# A nanobody against 6-carboxy-5,6,7,8-tetrahydropterin synthase

The starting design is a 113-residue nanobody modelled against two helical stretches of bacterial 6-carboxy-5,6,7,8-tetrahydropterin synthase. All structures and binding effects described here are computed, not measured.

Target: MGTYLVSAEASFSAAHTLAGVDRCDRMHGHDWRIRLTVEVPEDKVGATGMAVDFRTVEALAAEAVADFDHRLLNELEAFKGVSPTAERVALEVSRRVRDRLEAALPEARLYEVEVWETPTYRVVYRP

Starting nanobody: QVQLVESGGGLVQPGRSLRLSCAASGYTLRYNLIAWYRQAPGKQRELVASIFSNGITHYADSVKGRFTISRDNGKNTVYLQMNSLKPEDTAVYYCNVPIENYWGQGTQVTVSS

Structure prediction before any mutation:
């Protein structure tokens, strides 16, 4: 039995510092992009023929990063005491999506979160 | 410190309407997905409706077209308008903030002739 993978993206501009990393211990900013992918079994497709509403996946992605925009990530409670690496961002976005998923898309599971810190460098977190 | 207080439940006849309210204190509802759940006797709790901070909504199939979730950020309150009520809607209704796992104490809705 097959599955559908449905994705939506969100972006934010944020700065961070990474303690103990050469050249990255000073504050610097990025235009970050995330891609949220959810998985729906093919037998859960409803009468509309859609696996999920794309606007709901987009809302999950946007709400997961809404408080990151125009911030120094190090100052956010989610990253207190840790260096906000792309890996930590991916993990935190994943947690935020998972906490919402049953209430928003009960037929879906979180498949992966992709985080681009730069246009070409990405981290993928799969729960 | 954080409280979610549901109100507006009661006993009504089939076909009638009720409006539930969830008022929050100690927590600002405006920025997060808020959900209504219900639990009938002997059944598992089930999602009824949810509303994102940007206004996007989701409904269980059993209530689509009859129930409407809405938000008043100025009053820090989320509503569930329940129209065309059926006996199957009889349950305790709970307000929930999923990301924080906050729950109210619930309000009873009973639909019977």
């Amino acid at each position: 039995m097959g599955t559908y993978l449905v994705s939506a993206e969100a972006s934010f501009s944020a700065a961070h510092t990474l303690a103990g990393v050469d050249r990255c211990d000073r504050m610097h900013g990025h235009d970050w992009r995330i891609r949220l992918t959810v998985e729906v079994p093919e037998d859960k497709v409803g009468a509309t023929g859609m696996a999920v509403d794309f606007r709901t996946v987009e809302a999950l992605a946007a709400e997961a990063v809404a408080d990151f925009d125009h911030r120094l990530l190090n100052e956010l409670e989610a990253f207190k005491g840790v260096s906000p690496t792309a890996e930590r961002v991916a993990l935190e976005v994943s947690r935020r999506v998972r906490d919402r998923l049953e209430a928003a898309l009960p037929e879906a599971r979180l498949y992966e979160v992709e985080v681009w810190e730069t246009p070409t460098y990405r981290v993928v977190y799969r729960p | 410190q954080v409280q979610l207080v549901e109100s507006g439940g009661g006993l009504v006849q089939p076909g009638r309407s009720l409006r539930l309210s969830c008022a929050a204190s100690g927590y600002t509802l405006r920025y997060n997905l808020i959900a209504w759940y219900r639990q009938a006797p002997g059944k598992q709790r089930e999602l009824v409706a949810s509303i994102f901070s940007n206004g996007i909504t989701h409904y269980a199939d059993s209530v689509k077209g009859r129930f409407t979730i809405s938000r008043d950020n100025g009053k820090n309150t989320v509503y569930l308008q329940m129209n065309s009520l059926k006996p199957e809607d009889t349950a305790v209704y709970y307000c929930n903030v999923p990301i924080e796992n906050y729950w109210g104490q619930g309000t009873q809705v009973t639909v019977s002739s």

Residues are numbered sequentially along each chain, not by an antibody scheme. The nanobody's CDR2 lies across target Arg55 to Glu63 and reaches Ala103, Ala104 and Pro106. CDR1 bridges target Glu63 and Arg100, CDR3 rests on Arg96, Asp99 and Arg100, and framework Leu47 meets Ala103. Each variant is built on and compared with the template, the best design so far. Mutations always refer to the nanobody.

## CDR2 and its surroundings

In CDR2, His58 hydrogen-bonds to the backbone of target Ala104 and lies against Ala104 and Pro106. The mutation H58N is expected to enhance affinity, and this variant becomes the template. Asn58 stays against Ala104 but hydrogen-bonds to target Thr56, which may be a better-placed partner.

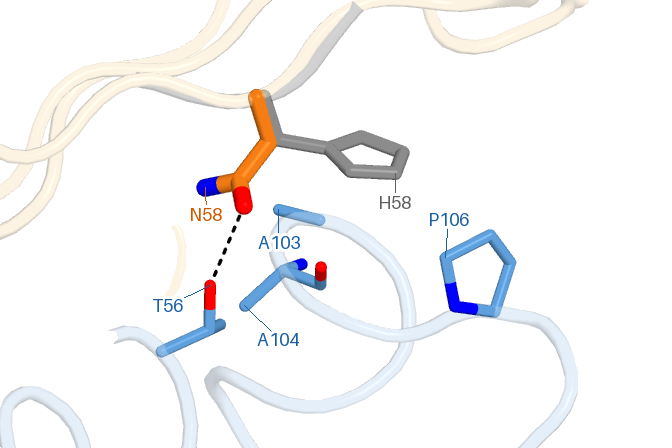
H58N near target Thr56, Ala103, Ala104 and Pro106, with the old side chain gray, the new one orange and target residues blue. Each close-up shows one of several predicted models, with close polar atoms joined by dashes; the text goes by what most predictions agree on, which may be fewer bonds.

The next variant combines S53G, N54D and N58G in CDR2 with I99V in CDR3. In the template, Ser53 hydrogen-bonds to target Glu63, Asn54 grazes Ala59, Asn58 meets Thr56 and Ala104, and Ile99 rests on Arg96, Asp99 and Arg100. Affinity is expected to fall sharply, and no reliable binding pose emerges. The glycines remove hydrogen-bonding side chains and may loosen the loop, but no single mutation can be blamed.

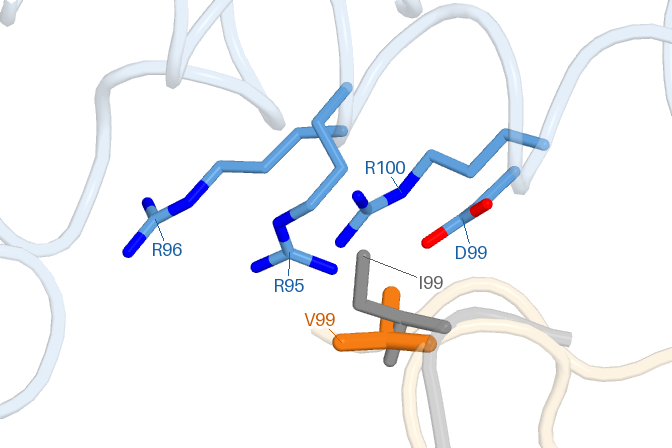
I99V, laid onto the template's pose, near target Arg95, Arg96, Asp99 and Arg100.

## CDR1 and CDR3 around target Arg100

N32D puts a negative charge on CDR1 Asn32, which hydrogen-bonds to target Arg100. It is expected to reduce affinity. Asp32 does form a salt bridge with Arg100, and nanobody Leu47 and Ile56 gain contacts with Pro106 and Arg55. Target Glu63 is also nearby, however, so repulsion and the cost of stripping water from a charge may outweigh these gains.

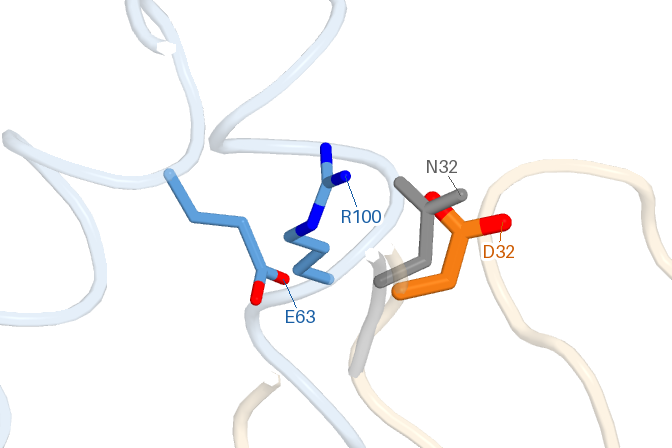
N32D with target Glu63 and Arg100.

P98T replaces a CDR3 proline that only brushes target Asp99, Arg100 and Ala103. A large loss of affinity is expected, and the variant cannot be placed with confidence. Such light contacts do not explain the loss. Proline restricts the backbone, so it may be holding CDR3 in shape.

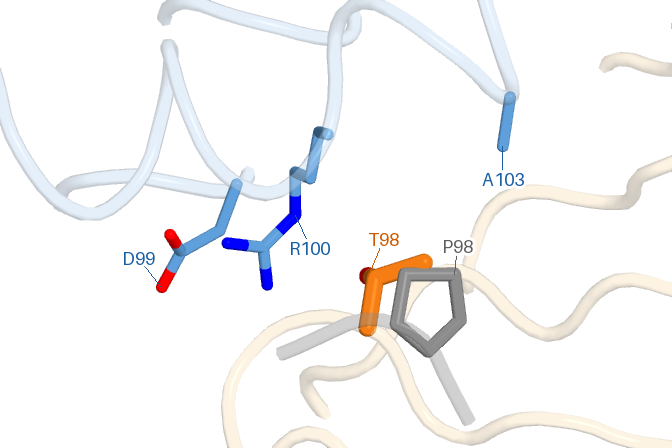
P98T beside target Asp99, Arg100 and Ala103.

Y31R changes a CDR1 tyrosine that just reaches target Glu63. Expected affinity is essentially unchanged, so the template stays. Arg31 skims Glu63 and Arg100 without forming a salt bridge, suggesting a peripheral position.

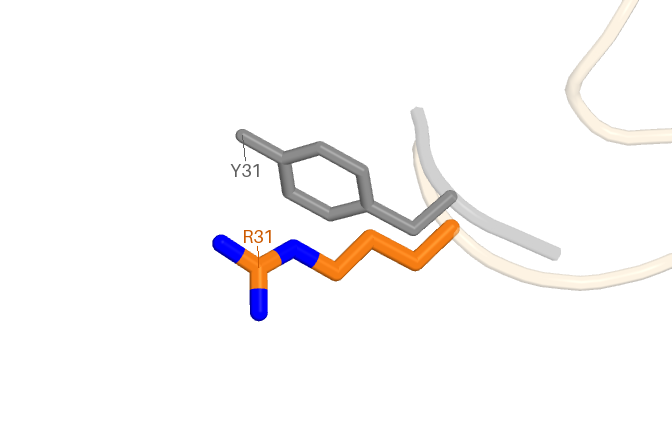
Y31R, with no target residue close enough to be drawn.

N32E puts a longer acid in place of Asn32, the hydrogen-bond partner of target Arg100. This is expected to reduce affinity. The salt bridge and added contacts seen with aspartate recur, while nanobody Leu33 leaves Ala103 and Ile56 leaves Ala59. Extra reach apparently does not make a negative charge suitable here.

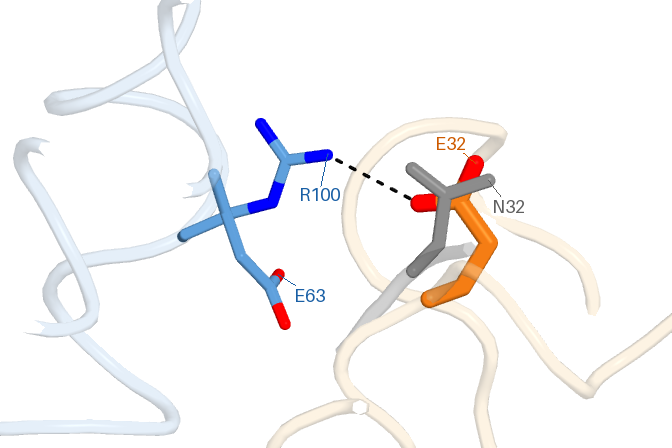
N32E with target Glu63 and Arg100.

P98R places a long, positive side chain where Pro98 lightly meets target Asp99, Arg100 and Ala103. The mutation is expected to reduce affinity greatly, leaving no dependable pose. Two very different substitutes now give the same result, which supports a structural role for the proline.

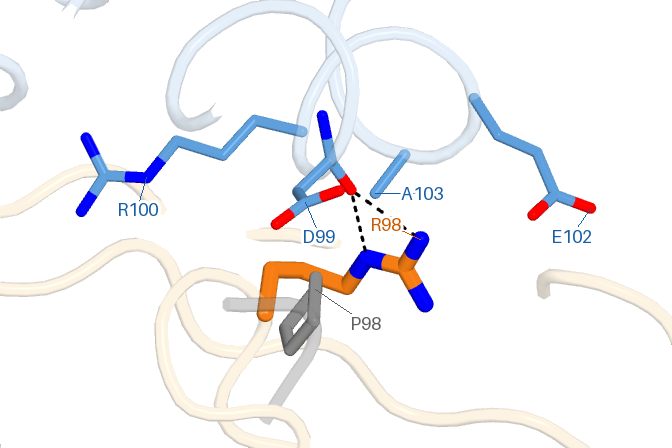
P98R beside target Asp99, Arg100, Glu102 and Ala103.

I99F enlarges the CDR3 residue lying on target Arg96, Asp99 and Arg100. Expected affinity drops steeply, and the model finds no convincing placement. A rigid aromatic ring may be too bulky for this charged helix surface.

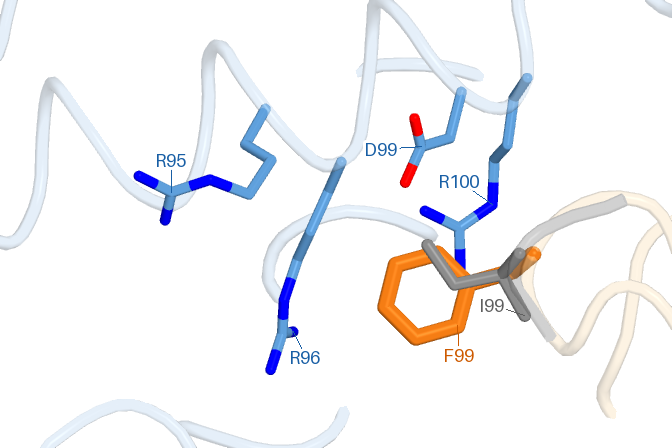
I99F near target Arg95, Arg96, Asp99 and Arg100.

## The face toward target Ala59 and the neighbouring loops

I56N makes a polar residue of CDR2 Ile56, which sits against target Ala59. It is expected to reduce affinity severely, and the pose becomes uncertain. An alanine methyl group offers an amide no hydrogen bond, and losing a beta-branched residue may also unsettle CDR2.

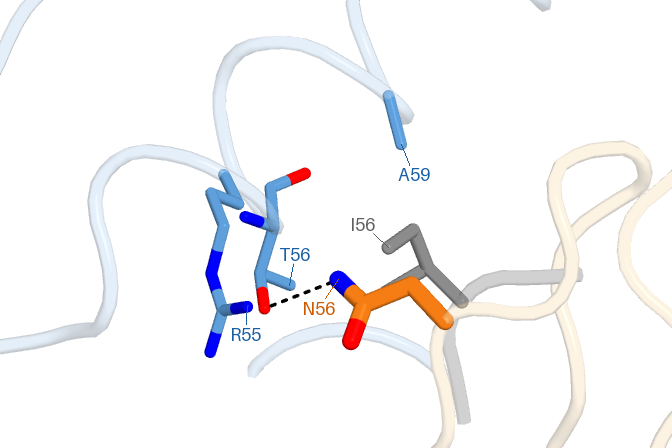
I56N near target Arg55, Thr56 and Ala59.

Another variant joins R30K and Y31R in CDR1 with I56V and I99A. Beforehand, Arg30 has no lasting target contact, Tyr31 grazes Glu63, Ile56 meets Ala59, and Ile99 lies on Arg96, Asp99 and Arg100. The combination is expected to enhance affinity, and all four mutations enter the template.

Lys30 and Arg31 remain peripheral, Val56 keeps the Ala59 contact, and Ala99 only skims Asp99 and Arg100. Nanobody Leu47 gains target Pro106 and Pro98 settles onto Ala103, while Ser50 packs less closely there. Less bulk at position 99 may let the nanobody seat differently, but the gain belongs to the set. Only Y31R has been tried alone, with little effect.

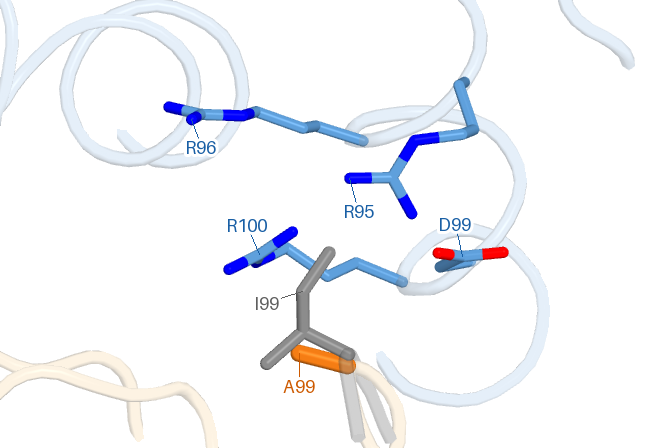
I99A, one of the mutations in this variant, near target Arg95, Arg96, Asp99 and Arg100.

F52L alters the middle of the CDR2 face, where Phe52 touches target Thr56, Ala59, Leu60, Glu63 and Ala104. This is expected to enhance affinity, and Leu52 is carried forward. It keeps Thr56, Ala59 and Ala104, while nanobody Leu33, Ser50 and Ser53 gain packing against Ala104, Ala103 and Glu63, respectively. Leu47, Val56 and Pro98 each give up a contact. The smaller, still nonpolar side chain probably lets its neighbours approach the helices more closely.

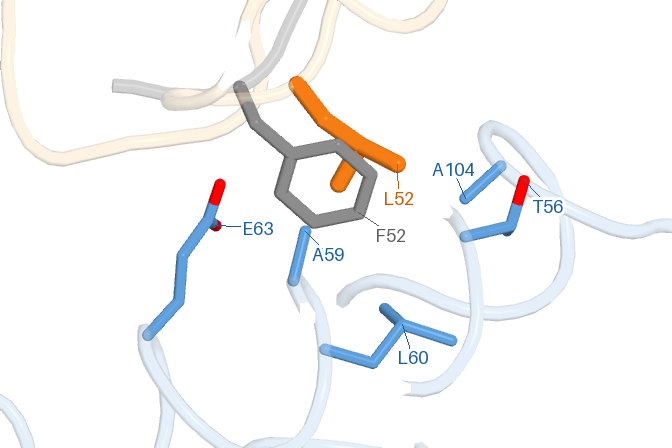
F52L among target Thr56, Ala59, Leu60, Glu63 and Ala104.

## From target Glu63 across to Pro106

N32D is now made in the updated template, where Asn32 still hydrogen-bonds to target Arg100. Once more it is expected to reduce affinity. Asp32 forms its salt bridge but sits close to the like-charged Glu63, supporting the idea that a second neighbour can cancel the benefit of an ion pair.

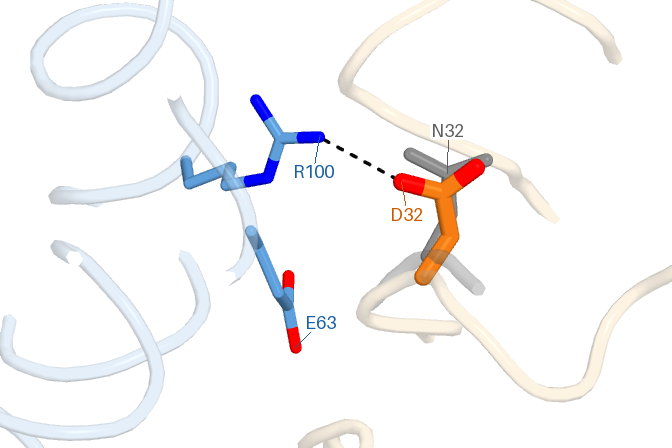
N32D in the updated template, with target Glu63 and Arg100.

N32P exchanges the same Arg100 partner for a rigid, uncharged ring. Lower affinity is expected. Pro32 loses the hydrogen bond and merely grazes Glu63. Nanobody Pro98 gains contact with Arg100, but Leu33 and Asn58 lose interactions with Ala103, and Asn54 leaves Ala59. Asparagine probably suits this site because it can hydrogen-bond without carrying a charge.

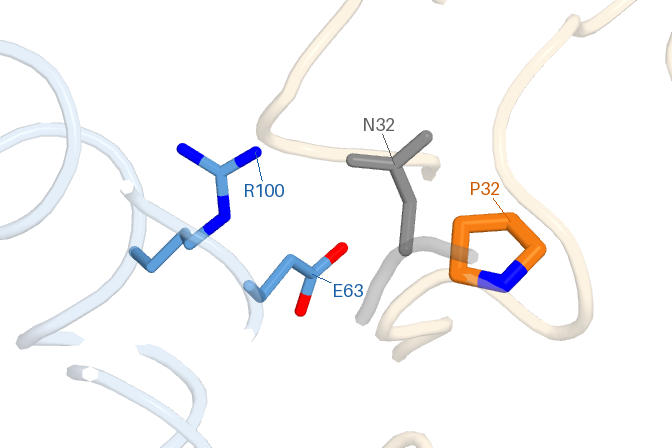
N32P with target Glu63 and Arg100.

N58Y replaces Asn58, which in this template hydrogen-bonds to the backbone of target Ala103 and touches Ala104. Affinity is expected to stay about level, and Asn58 is retained. Tyr58 gives up both interactions and lies against Pro106, an apparently even trade. Small size alone therefore seems not to explain asparagine's advantage over histidine.

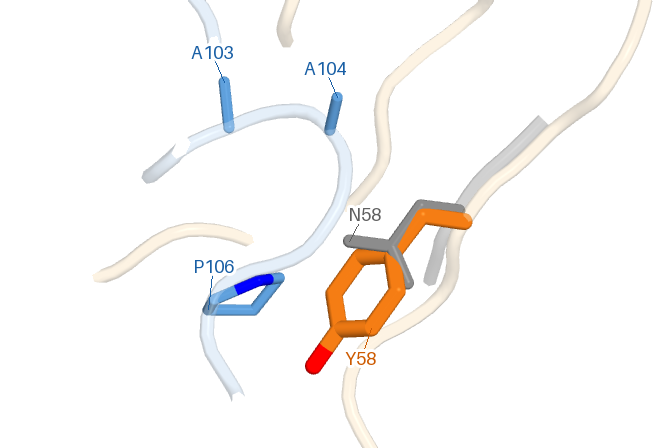
N58Y near target Ala103, Ala104 and Pro106.

L33T shortens CDR1 Leu33, whose backbone hydrogen-bonds to target Glu63 while its side chain lies against Arg100, Ala103 and Ala104. The mutation is expected to reduce affinity. Thr33 keeps the backbone bond and adds another to Glu63, but its packing disappears, as does that of nanobody Asn58 on Ala104. The new bond apparently cannot repay the lost nonpolar contact.

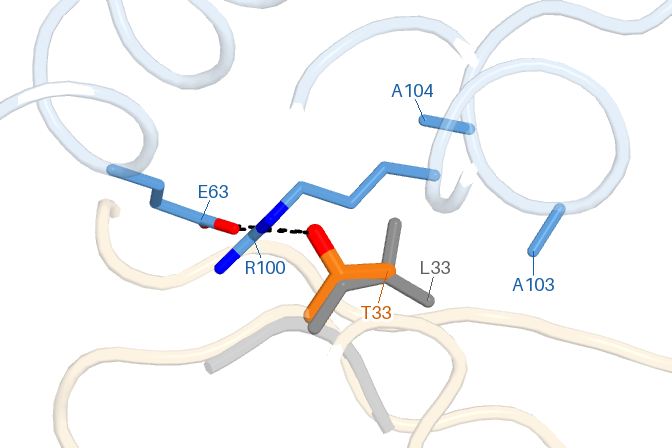
L33T among target Glu63, Arg100, Ala103 and Ala104.

L33K puts a positive charge on the same leucine, between target Glu63 and the patch formed by Arg100, Ala103 and Ala104. A much weaker interaction is expected, with no trustworthy pose. Although lysine could in principle pair with Glu63, it would probably bury its charge beside Arg100 and the alanines.

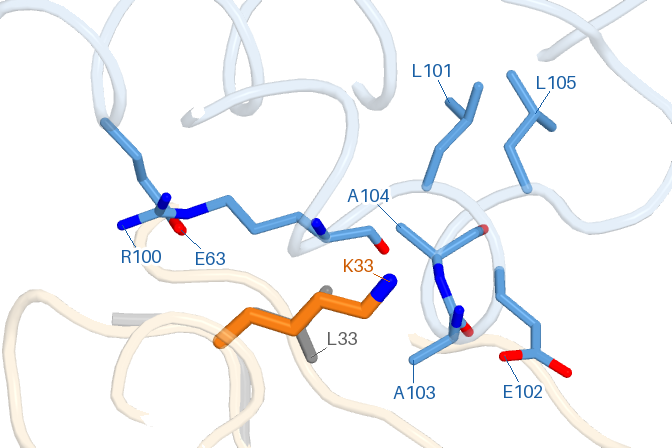
L33K, laid onto the template's pose, near target Glu63 and Arg100 through Leu105.

## What the target asks of a binder

The best design carries R30K, Y31R, F52L, I56V, H58N and I99A. Its interface is confidently modelled, and its expected affinity is far above that of the starting nanobody.

Final nanobody: QVQLVESGGGLVQPGRSLRLSCAASGYTLKRNLIAWYRQAPGKQRELVASILSNGVTNYADSVKGRFTISRDNGKNTVYLQMNSLKPEDTAVYYCNVPAENYWGQGTQVTVSS

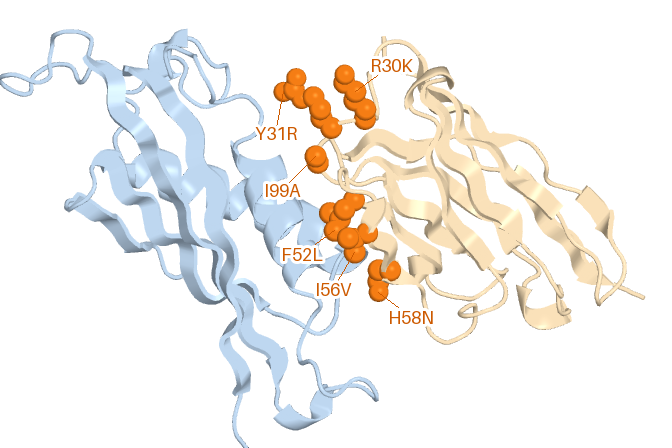
The whole final complex, with the target pale blue, the nanobody pale orange and side chains that differ from the start as orange spheres.

The predictions favor medium-sized aliphatic side chains over the target's alanines: nanobody Leu33 on Ala103 and Ala104, and Leu52 on Thr56, Ala59 and Ala104. Leu47 adds contact with Ala103, and Val56 ends up against Arg55.

Around this core they favor neutral hydrogen bonding. Nanobody Asn32 meets target Arg100, Ser53 and the Leu33 backbone hold Glu63, Asn54 reaches the Arg55 backbone, and Ser50 and Asn58 reach the Ala103 backbone. Tyrosine serves about equally well at position 58. In CDR3, the predictions favor keeping Pro98 and allow alanine at position 99.

They argue against acids or proline at position 32, threonine or lysine at 33, asparagine at 56 and phenylalanine at 99. Although this target surface carries many charges, close nonpolar fit and uncharged hydrogen bonds are expected to serve a binder better than the added charges tried at the heart of the interface.